Editing a minibinder against an ABC transporter's inner-membrane component

The target, an inner-membrane component of an ABC transporter: MNDFFLYLPDFARALGVTLGISMSAALIGAGAGFMLQALCRHHSWLYWPWRTYVWIIRGTPYLAQLAVFYFGLPAIGVTLTAVEATVLSLAIYSSAYFGEIFRTAWKSIGQGQLEAAQVHDISAWKSFWHIQTPQALRFSLPLLGNQFILTIKESAVASIITVPELTMTTGQIVANTYTYIVPYTLLILSYWLLAQGISVSVRLLSRQAVEG

The starting design, a minibinder of 94 residues: MELVGIEIDDDGKITFYYEYHDDDDDDDSYTVVVEMDYDTDDDDDHRKVKMTITYYINDGDYIITIEFDAIIDDDGRVIESEIEIEFEVDDHHN

Here is the predicted structure of the unmutated complex.
Amino acid sequence: MNDFFLYLPDFARALGVTLGISMSAALIGAGAGFMLQALCRHHSWLYWPWRTYVWIIRGTPYLAQLAVFYFGLPAIGVTLTAVEATVLSLAIYSSAYFGEIFRTAWKSIGQGQLEAAQVHDISAWKSFWHIQTPQALRFSLPLLGNQFILTIKESAVASIITVPELTMTTGQIVANTYTYIVPYTLLILSYWLLAQGISVSVRLLSRQAVEG
Amino acid sequence: MELVGIEIDDDGKITFYYEYHDDDDDDDSYTVVVEMDYDTDDDDDHRKVKMTITYYINDGDYIITIEFDAIIDDDGRVIESEIEIEFEVDDHHN
């Protein structure tokens, strides 16, 4: 009857938590992925450590990686709250995926553009920051947006260690009320709204990148 | 890696089933099972949790099990953790 409006405050708070942890993790992960790939592009021997890193991250479930951070790190004296463990593990997890997006983007820069920079006596440092990176970022925007959405979806796993995000909030309401349709409808709409927000942001940034 | 199933038993134990598939070759697949069990006893300030991660490699010929036994305080911090790793070789071959 009015159950829809009864749960809205709970979902609004949970949406804030989901956005906070996923935004923090994705920004840190994208920054880390970008920096690691910038290093790999300038030091070819770093390619193999990078490939090993990506292989490990992609070959294990995120839930297992979260478990290592939350339950495993106390063995060496590092104790994290559930939120801290989630942001850190998700940032590391996403850095492999963001890093691959950047690597592919920089690899796609045409050889002729690099040779033109050399003919004009442009240093490798200036070429990287002023020629290659802007093109790579422009090329990557849709892929980065999609990865951000996937990072938001992965954050739902934090409900397993009782972070009060969207999925945990839904489960608590279902457990307390034994109603299913309204809570799950609100859950789906909440994730849909987050995904739409990311898609709009990517579209706006893409227009700015093209127009200058 | 794909999540292919979730089970929740009557005691609240949650089991996640993951499969890894090579894009071009089905022979290189393996399975990861993650089990999580919270102790719901309300006698003290602490919660006990057991989490088990099991890899089934080569159709179960090689099994790797990682088990976490942890105690969590009211703030959500792990105050005690024990890690156990077991490797098994199953002689049943396909």

The binder lays its strands against a mostly greasy surface. On the target, this runs from G59 and the loop residues T60 and P61, along a helical stretch carrying L63, A64, A67, V68, Y70 and F71, to P74 and A75, with I160 alongside. Every structure and binding outcome here is a computational estimate, and none has been measured.

Each set of edits is made on the working design, the best one so far, and compared with it.

Do the binder edits Y18→A, R47→K and R77→F compromise binding? Prediction: yes, severely. No reliable bound structure emerges, so there are no new contacts to inspect. Beforehand, binder Y18 rests on target P61, binder R77 lies against target T79 and T81, and binder R47 only grazes target T162. Any of the edits could be responsible, and none is kept.

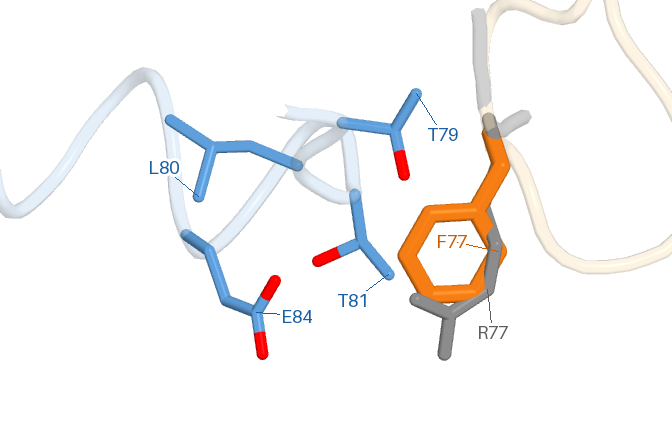
Binder R77→F near target T79, L80, T81 and E84, with the old side chain gray, the new one orange and target residues blue. Each close-up shows one of several predicted models, with close polar atoms joined by dashes; the text counts only contacts that most of the models share.

What happens to binding with M1→I, Y38→H and R77→K? Prediction: it decreases. The binder's new I1 covers target G59, T60 and P61 just as methionine does. But the shorter H38 loses tyrosine's hydrogen bond to the backbone of target I160, and binder K77 holds target T79 while letting go of T81. Either loss might matter, and the starting design stays in place.

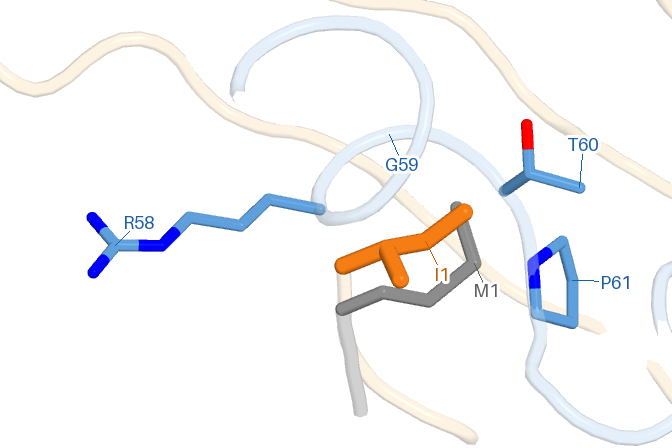
Binder M1→I beside target R58, G59, T60 and P61.

Does A70→I improve recognition of the target? Prediction: no, recognition worsens. Binder residue 70, on the fifth strand, touches target F71 either way. With isoleucine there, however, binder M36 and V49 lose F71, and binder F68 loses target V68. The larger, branched side chain probably crowds a spot that its neighbors share, so alanine stays.

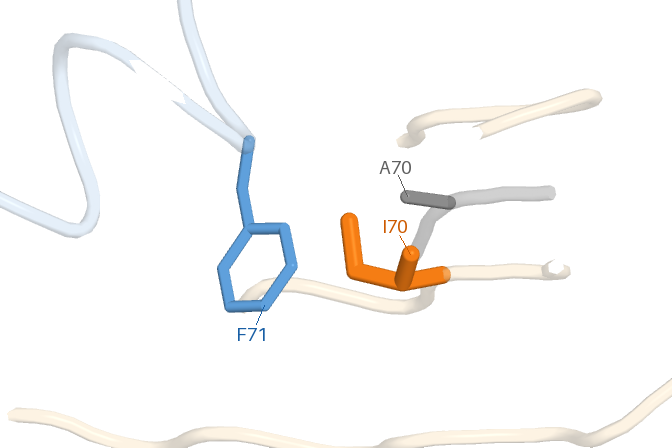
Binder A70→I next to target F71.

Does F68→L weaken binding? Prediction: no, it strengthens it. On the same strand, binder F68 reaches target A67, V68, F71 and G72, while leucine keeps only A67 and V68. The surroundings adjust: binder I72 meets target F71 and binder S81 meets target P74 and A75, although binder M36, M51 and V78 each give up a contact. A smaller aliphatic side chain may let the strands settle more comfortably against the helix. This becomes the working design.

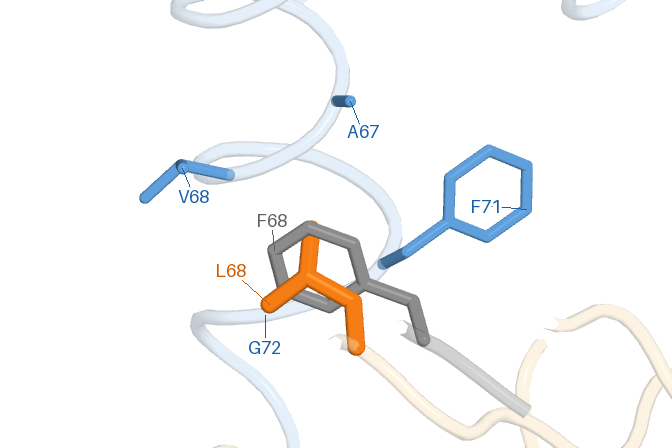
Binder F68→L among target A67, V68, F71 and G72.

How does binding respond to V34→S? Prediction: it drops. Binder V34, on the third strand, sits against target L63, whereas serine only brushes target P61. The whole binder shifts, picking up contacts with target R58, E154 and T170 while its Y30 and V32 come away from target G59 and P61. A small polar group seems a poor partner for leucine, and valine is retained.

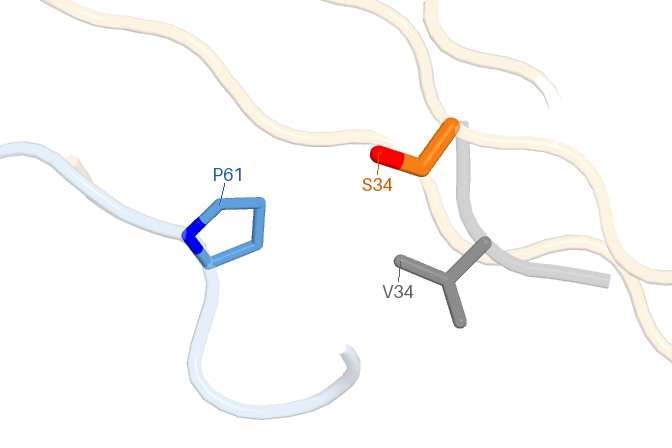
Binder V34→S near target P61, with the old binder overlaid on the new pose.

Is the target recognized better with Y30→W? Prediction: yes, recognition improves. Binder Y30, also on the third strand, lies on target G59 and hydrogen bonds to its backbone. Tryptophan does both and extends its larger ring system to target W55. Binder Y20 also gains target R58, while binder I83 loses target G72. Adding aromatic packing without sacrificing the hydrogen bond plausibly explains the gain, and W30 joins the working design.

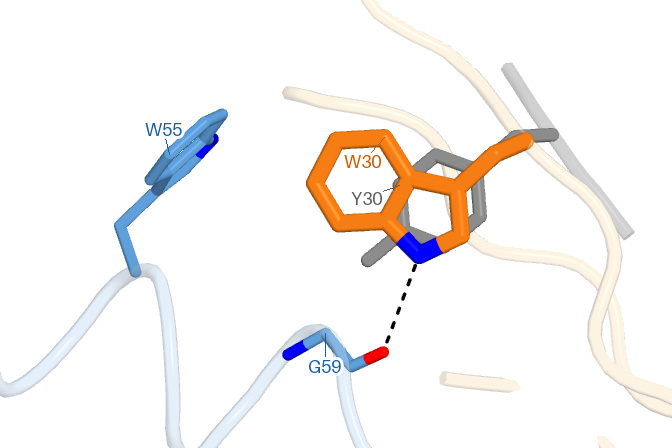
Binder Y30→W beside target W55 and G59.

Does L68→M cost any binding? Prediction: no, binding is essentially intact. In the working design, binder L68 now touches target A67, V68 and F71, and methionine adds G72 to these. A flexible, greasy chain appears to fit about as well as leucine, but the extra reach brings no clear benefit. Leucine stays.

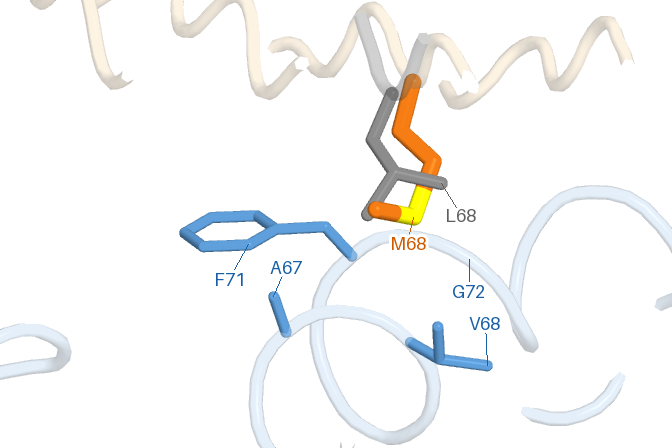
Binder L68→M among target A67, V68, F71 and G72.

What does G76→T do to binding? Prediction: binding stays put. This binder loop residue hydrogen bonds to target Y70 through its backbone, and threonine preserves that bond while packing against and hydrogen bonding to target T162. The contacts alone don't explain why this fails to help. The working design keeps glycine.

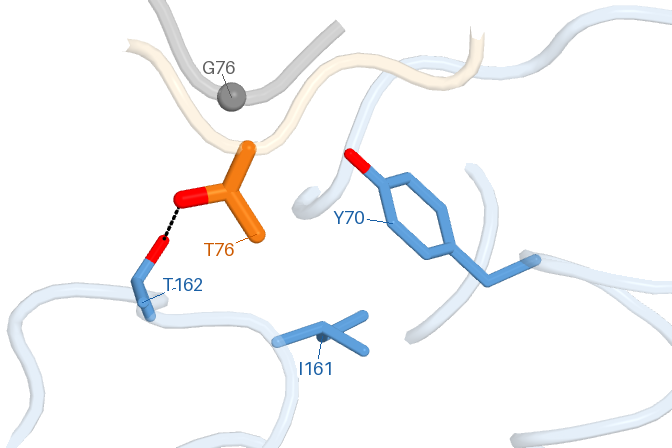
Binder G76→T near target Y70, I161 and T162.

Does L68→F improve recognition? Prediction: no, it makes recognition worse. Phenylalanine reaches target G72 again, and binder M36, M51 and I83 regain target F71, L63 and G72 respectively. Yet leucine comes out ahead, as it did before W30 arrived. Since methionine also reaches G72 without penalty, the likelier problem is the ring's rigid bulk. The edit is dropped.

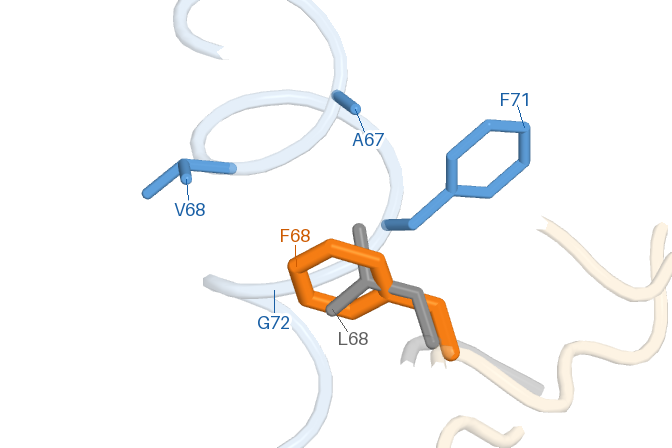
Binder L68→F among target A67, V68, F71 and G72.

Do D28→V, G76→T and S81→V impair binding? Prediction: no, it is about the same. Binder V28 finds target W55, where aspartate has no lasting contact, and binder T76 keeps the backbone bond to target Y70. Binder V81 still touches target P74 and A75 but lacks serine's hydrogen bond to the F71 backbone.

Elsewhere, binder D22 and D23 form salt bridges with target R51 and R58, binder D24 comes close to the like-charged target E100, and binder M51 and L68 lose target F71. Gains and losses may cancel, and the working design is unchanged.

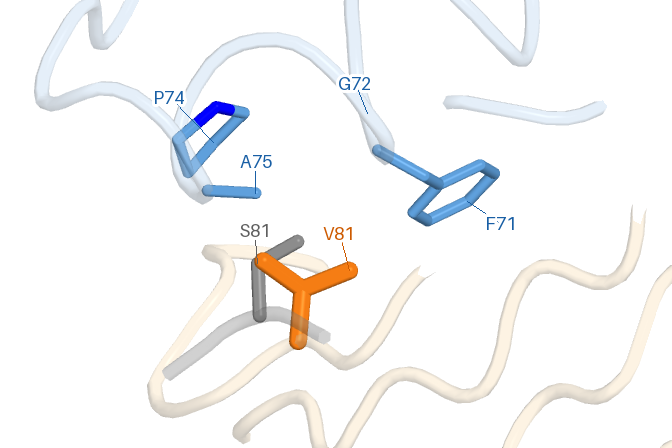
Binder S81→V beside target F71, G72, P74 and A75.

What happens to binding with I72→V? Prediction: it holds steady. Valine is a carbon shorter but still meets target F71 from the binder's fifth strand, although binder L68 slips off that ring. Either branched hydrophobic residue seems adequate, and isoleucine remains.

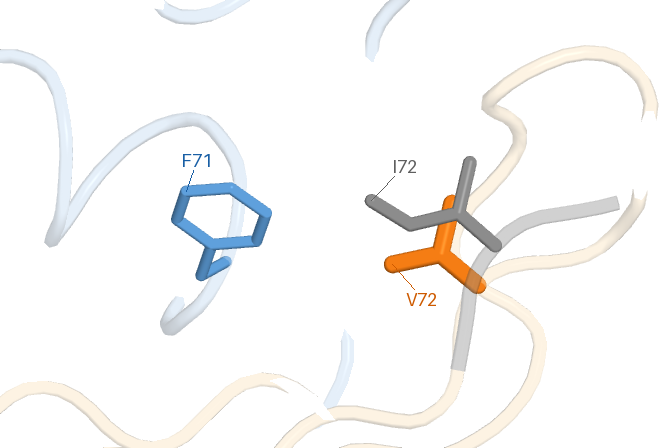
Binder I72→V next to target F71.

Does Y18→A on its own improve recognition? Prediction: no, recognition falls sharply. Binder Y18, on the second strand, packs against target P61, which alanine can hardly reach. Binder M51 also loses target F71. Aromatic rings stack well on proline, and removing this one probably leaves a gap at a key anchor. This edit could have been enough to sink the first edited design. Tyrosine stays.

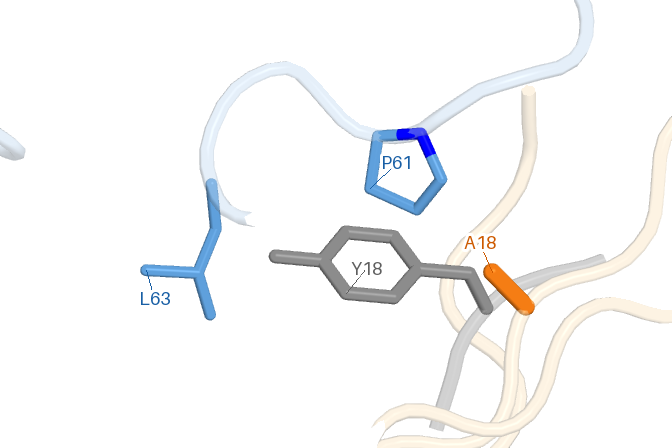
Binder Y18→A near target P61 and L63.

Do Y18→L, I53→L and S81→V compromise binding? Prediction: yes, heavily, and the binder has no dependable placement. The original residues pack on target P61 (binder Y18), pack on target A64 (binder I53) and hydrogen bond to the target F71 backbone (binder S81). Losing the ring at 18 is the natural suspect after the alanine result, but the other edits cannot be cleared. All are discarded.

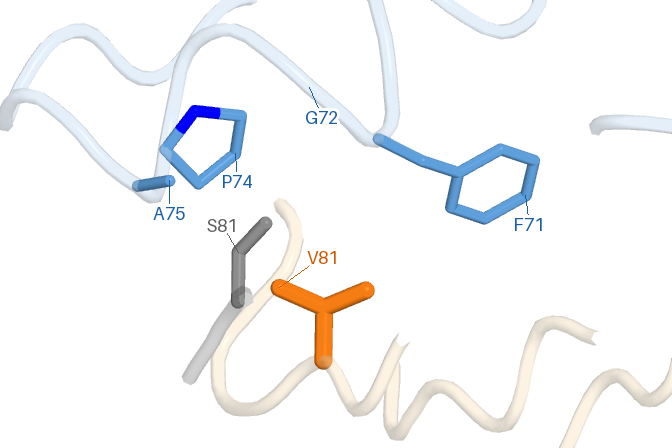
Binder S81→V in the region of target F71, G72, P74 and A75.

How does binding change with D26→P, D28→V and G76→T? Prediction: it increases. Binder residue 26 makes no stable target contact before or after. Binder V28 gains target W55, and binder T76 packs on target I161 and T162 while keeping its backbone bond to Y70. Binder D22 and D24 form salt bridges with target R51 and R103, though D24 also approaches target E100, and binder M51 and L68 lose target F71.

Proline may stiffen the aspartate-rich loop in a useful shape. Still, the earlier design with V28 and T76 also carried V81, so the comparison cannot single out proline. All three edits enter the working design.

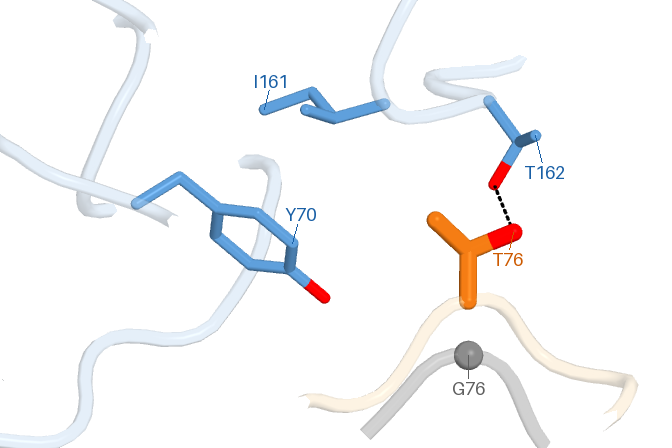
Binder G76→T beside target Y70, I161 and T162.

Does W30→Y give better recognition? Prediction: no, recognition declines. Tyrosine keeps the packing and backbone hydrogen bond at target G59 but no longer reaches target W55. Binder Y20 loses target R58, and binder D22 loses its bonds to target R51 and W55. Binder M51 and L68 recover target F71, apparently without making up the difference. Tryptophan seems to support this whole edge of the interface, and it stays.

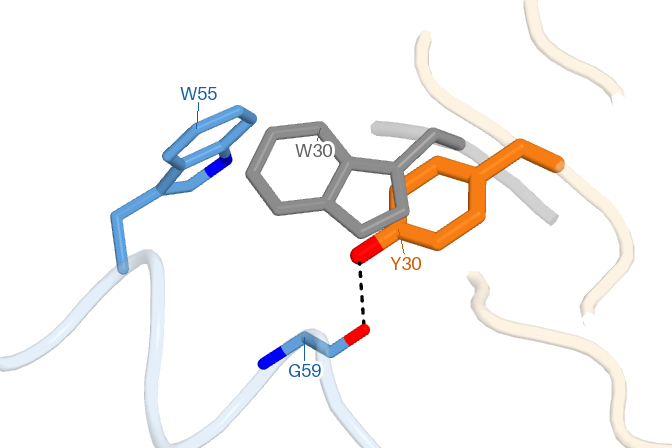
Binder W30→Y beside target W55 and G59.

Does V28→H hurt binding? Prediction: yes, binding weakens. Valine in this binder loop nestles against target W55, while the more polar histidine only skims it. Binder D22 and D24 both lose their salt bridges to target R51, even as D24 moves clear of target E100. A compact hydrophobic residue may hold the loop where its acidic groups can pair up. Valine is kept.

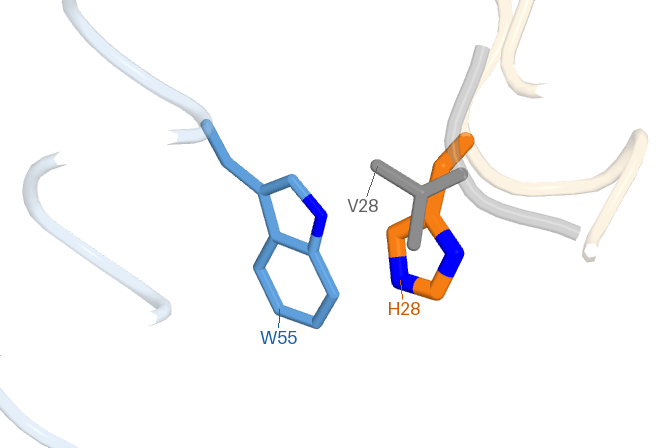
Binder V28→H next to target W55.

What follows for binding from M1→D? Prediction: little changes. Aspartate gives up methionine's packing on target G59, T60 and P61, and instead makes a backbone-to-backbone hydrogen bond with target R58. Binder Y20 and D22 gain packing on target W55, while binder Y38 loses its bond to target I160. Neither the terminal methionine nor that bond looks indispensable, but with no gain, M1 remains.

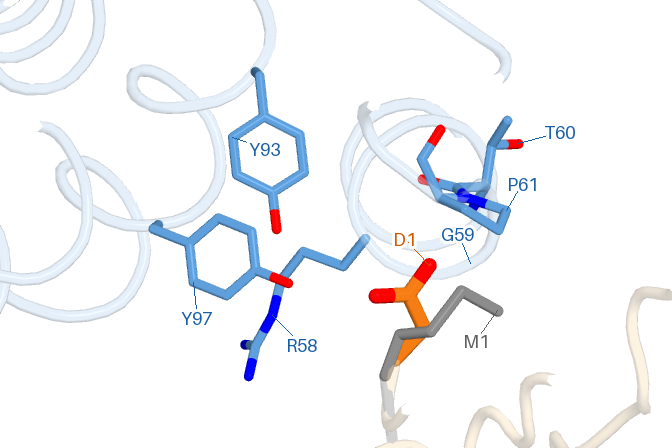
Binder M1→D near target R58, G59, T60, P61, Y93 and Y97.

Do M1→Y, L68→W and V78→M improve recognition? Prediction: no, it is much worse, with no trustworthy complex to examine. Before the edits, binder M1 covers target G59 through P61, binder L68 touches target A67 and V68, and binder V78 lies against target Y70, F71 and P74. Oversized tryptophan at 68 would fit with phenylalanine's poorer showing there, but all three side chains grow and none is tested alone. These edits are left out.

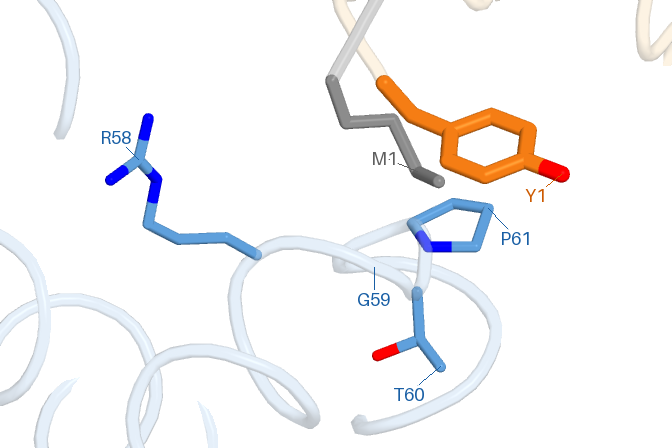
Binder M1→Y near target R58, G59, T60 and P61.

The best design overall carries F68→L, Y30→W, D26→P, D28→V and G76→T. It is predicted to bind far better than the start, and its interface is modelled with confidence.

Its sequence: MELVGIEIDDDGKITFYYEYHDDDDPDVSWTVVVEMDYDTDDDDDHRKVKMTITYYINDGDYIITIELDAIIDDDTRVIESEIEIEFEVDDHHN

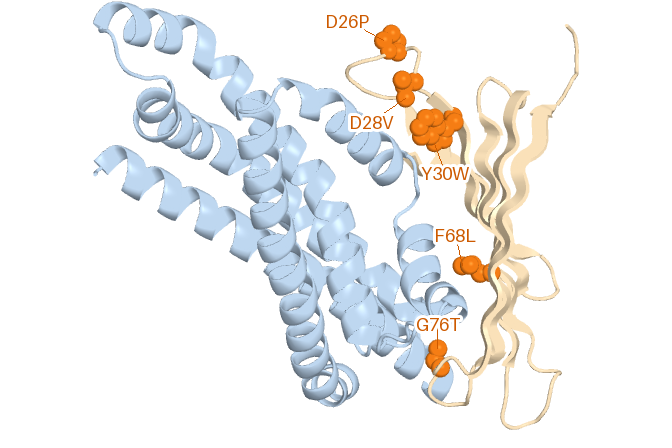
The final complex, with the target pale blue, the binder pale orange and side chains that differ from the start shown as orange spheres.

So what does this target want? The predictions favor a hydrophobic center with carefully sized side chains. Binder position 18 does best with tyrosine against target P61, and position 34 with a greasy residue such as valine against target L63. Position 68 prefers leucine or methionine over target A67 and V68. Around target F71, the models favor a small alanine at binder position 70 and accept isoleucine or valine at 72.

Toward target W55, the predictions favor tryptophan at binder position 30, which also hydrogen bonds to the target G59 backbone, and valine at 28. In the best model, binder D22 and D24 pair with target R51, and D24 also with R103, though these aspartates are never edited. Binder P26 and T76 belong to a favorable combination without a demonstrated benefit of their own.

The edits to avoid, by these predictions, are stripping the ring from binder position 18, putting serine at 34 or histidine at 28, shrinking the tryptophan at 30, and adding aromatic bulk at 68 or branched bulk at 70. In the center of this site, a side chain that fits appears to be worth more than one that touches more of the target.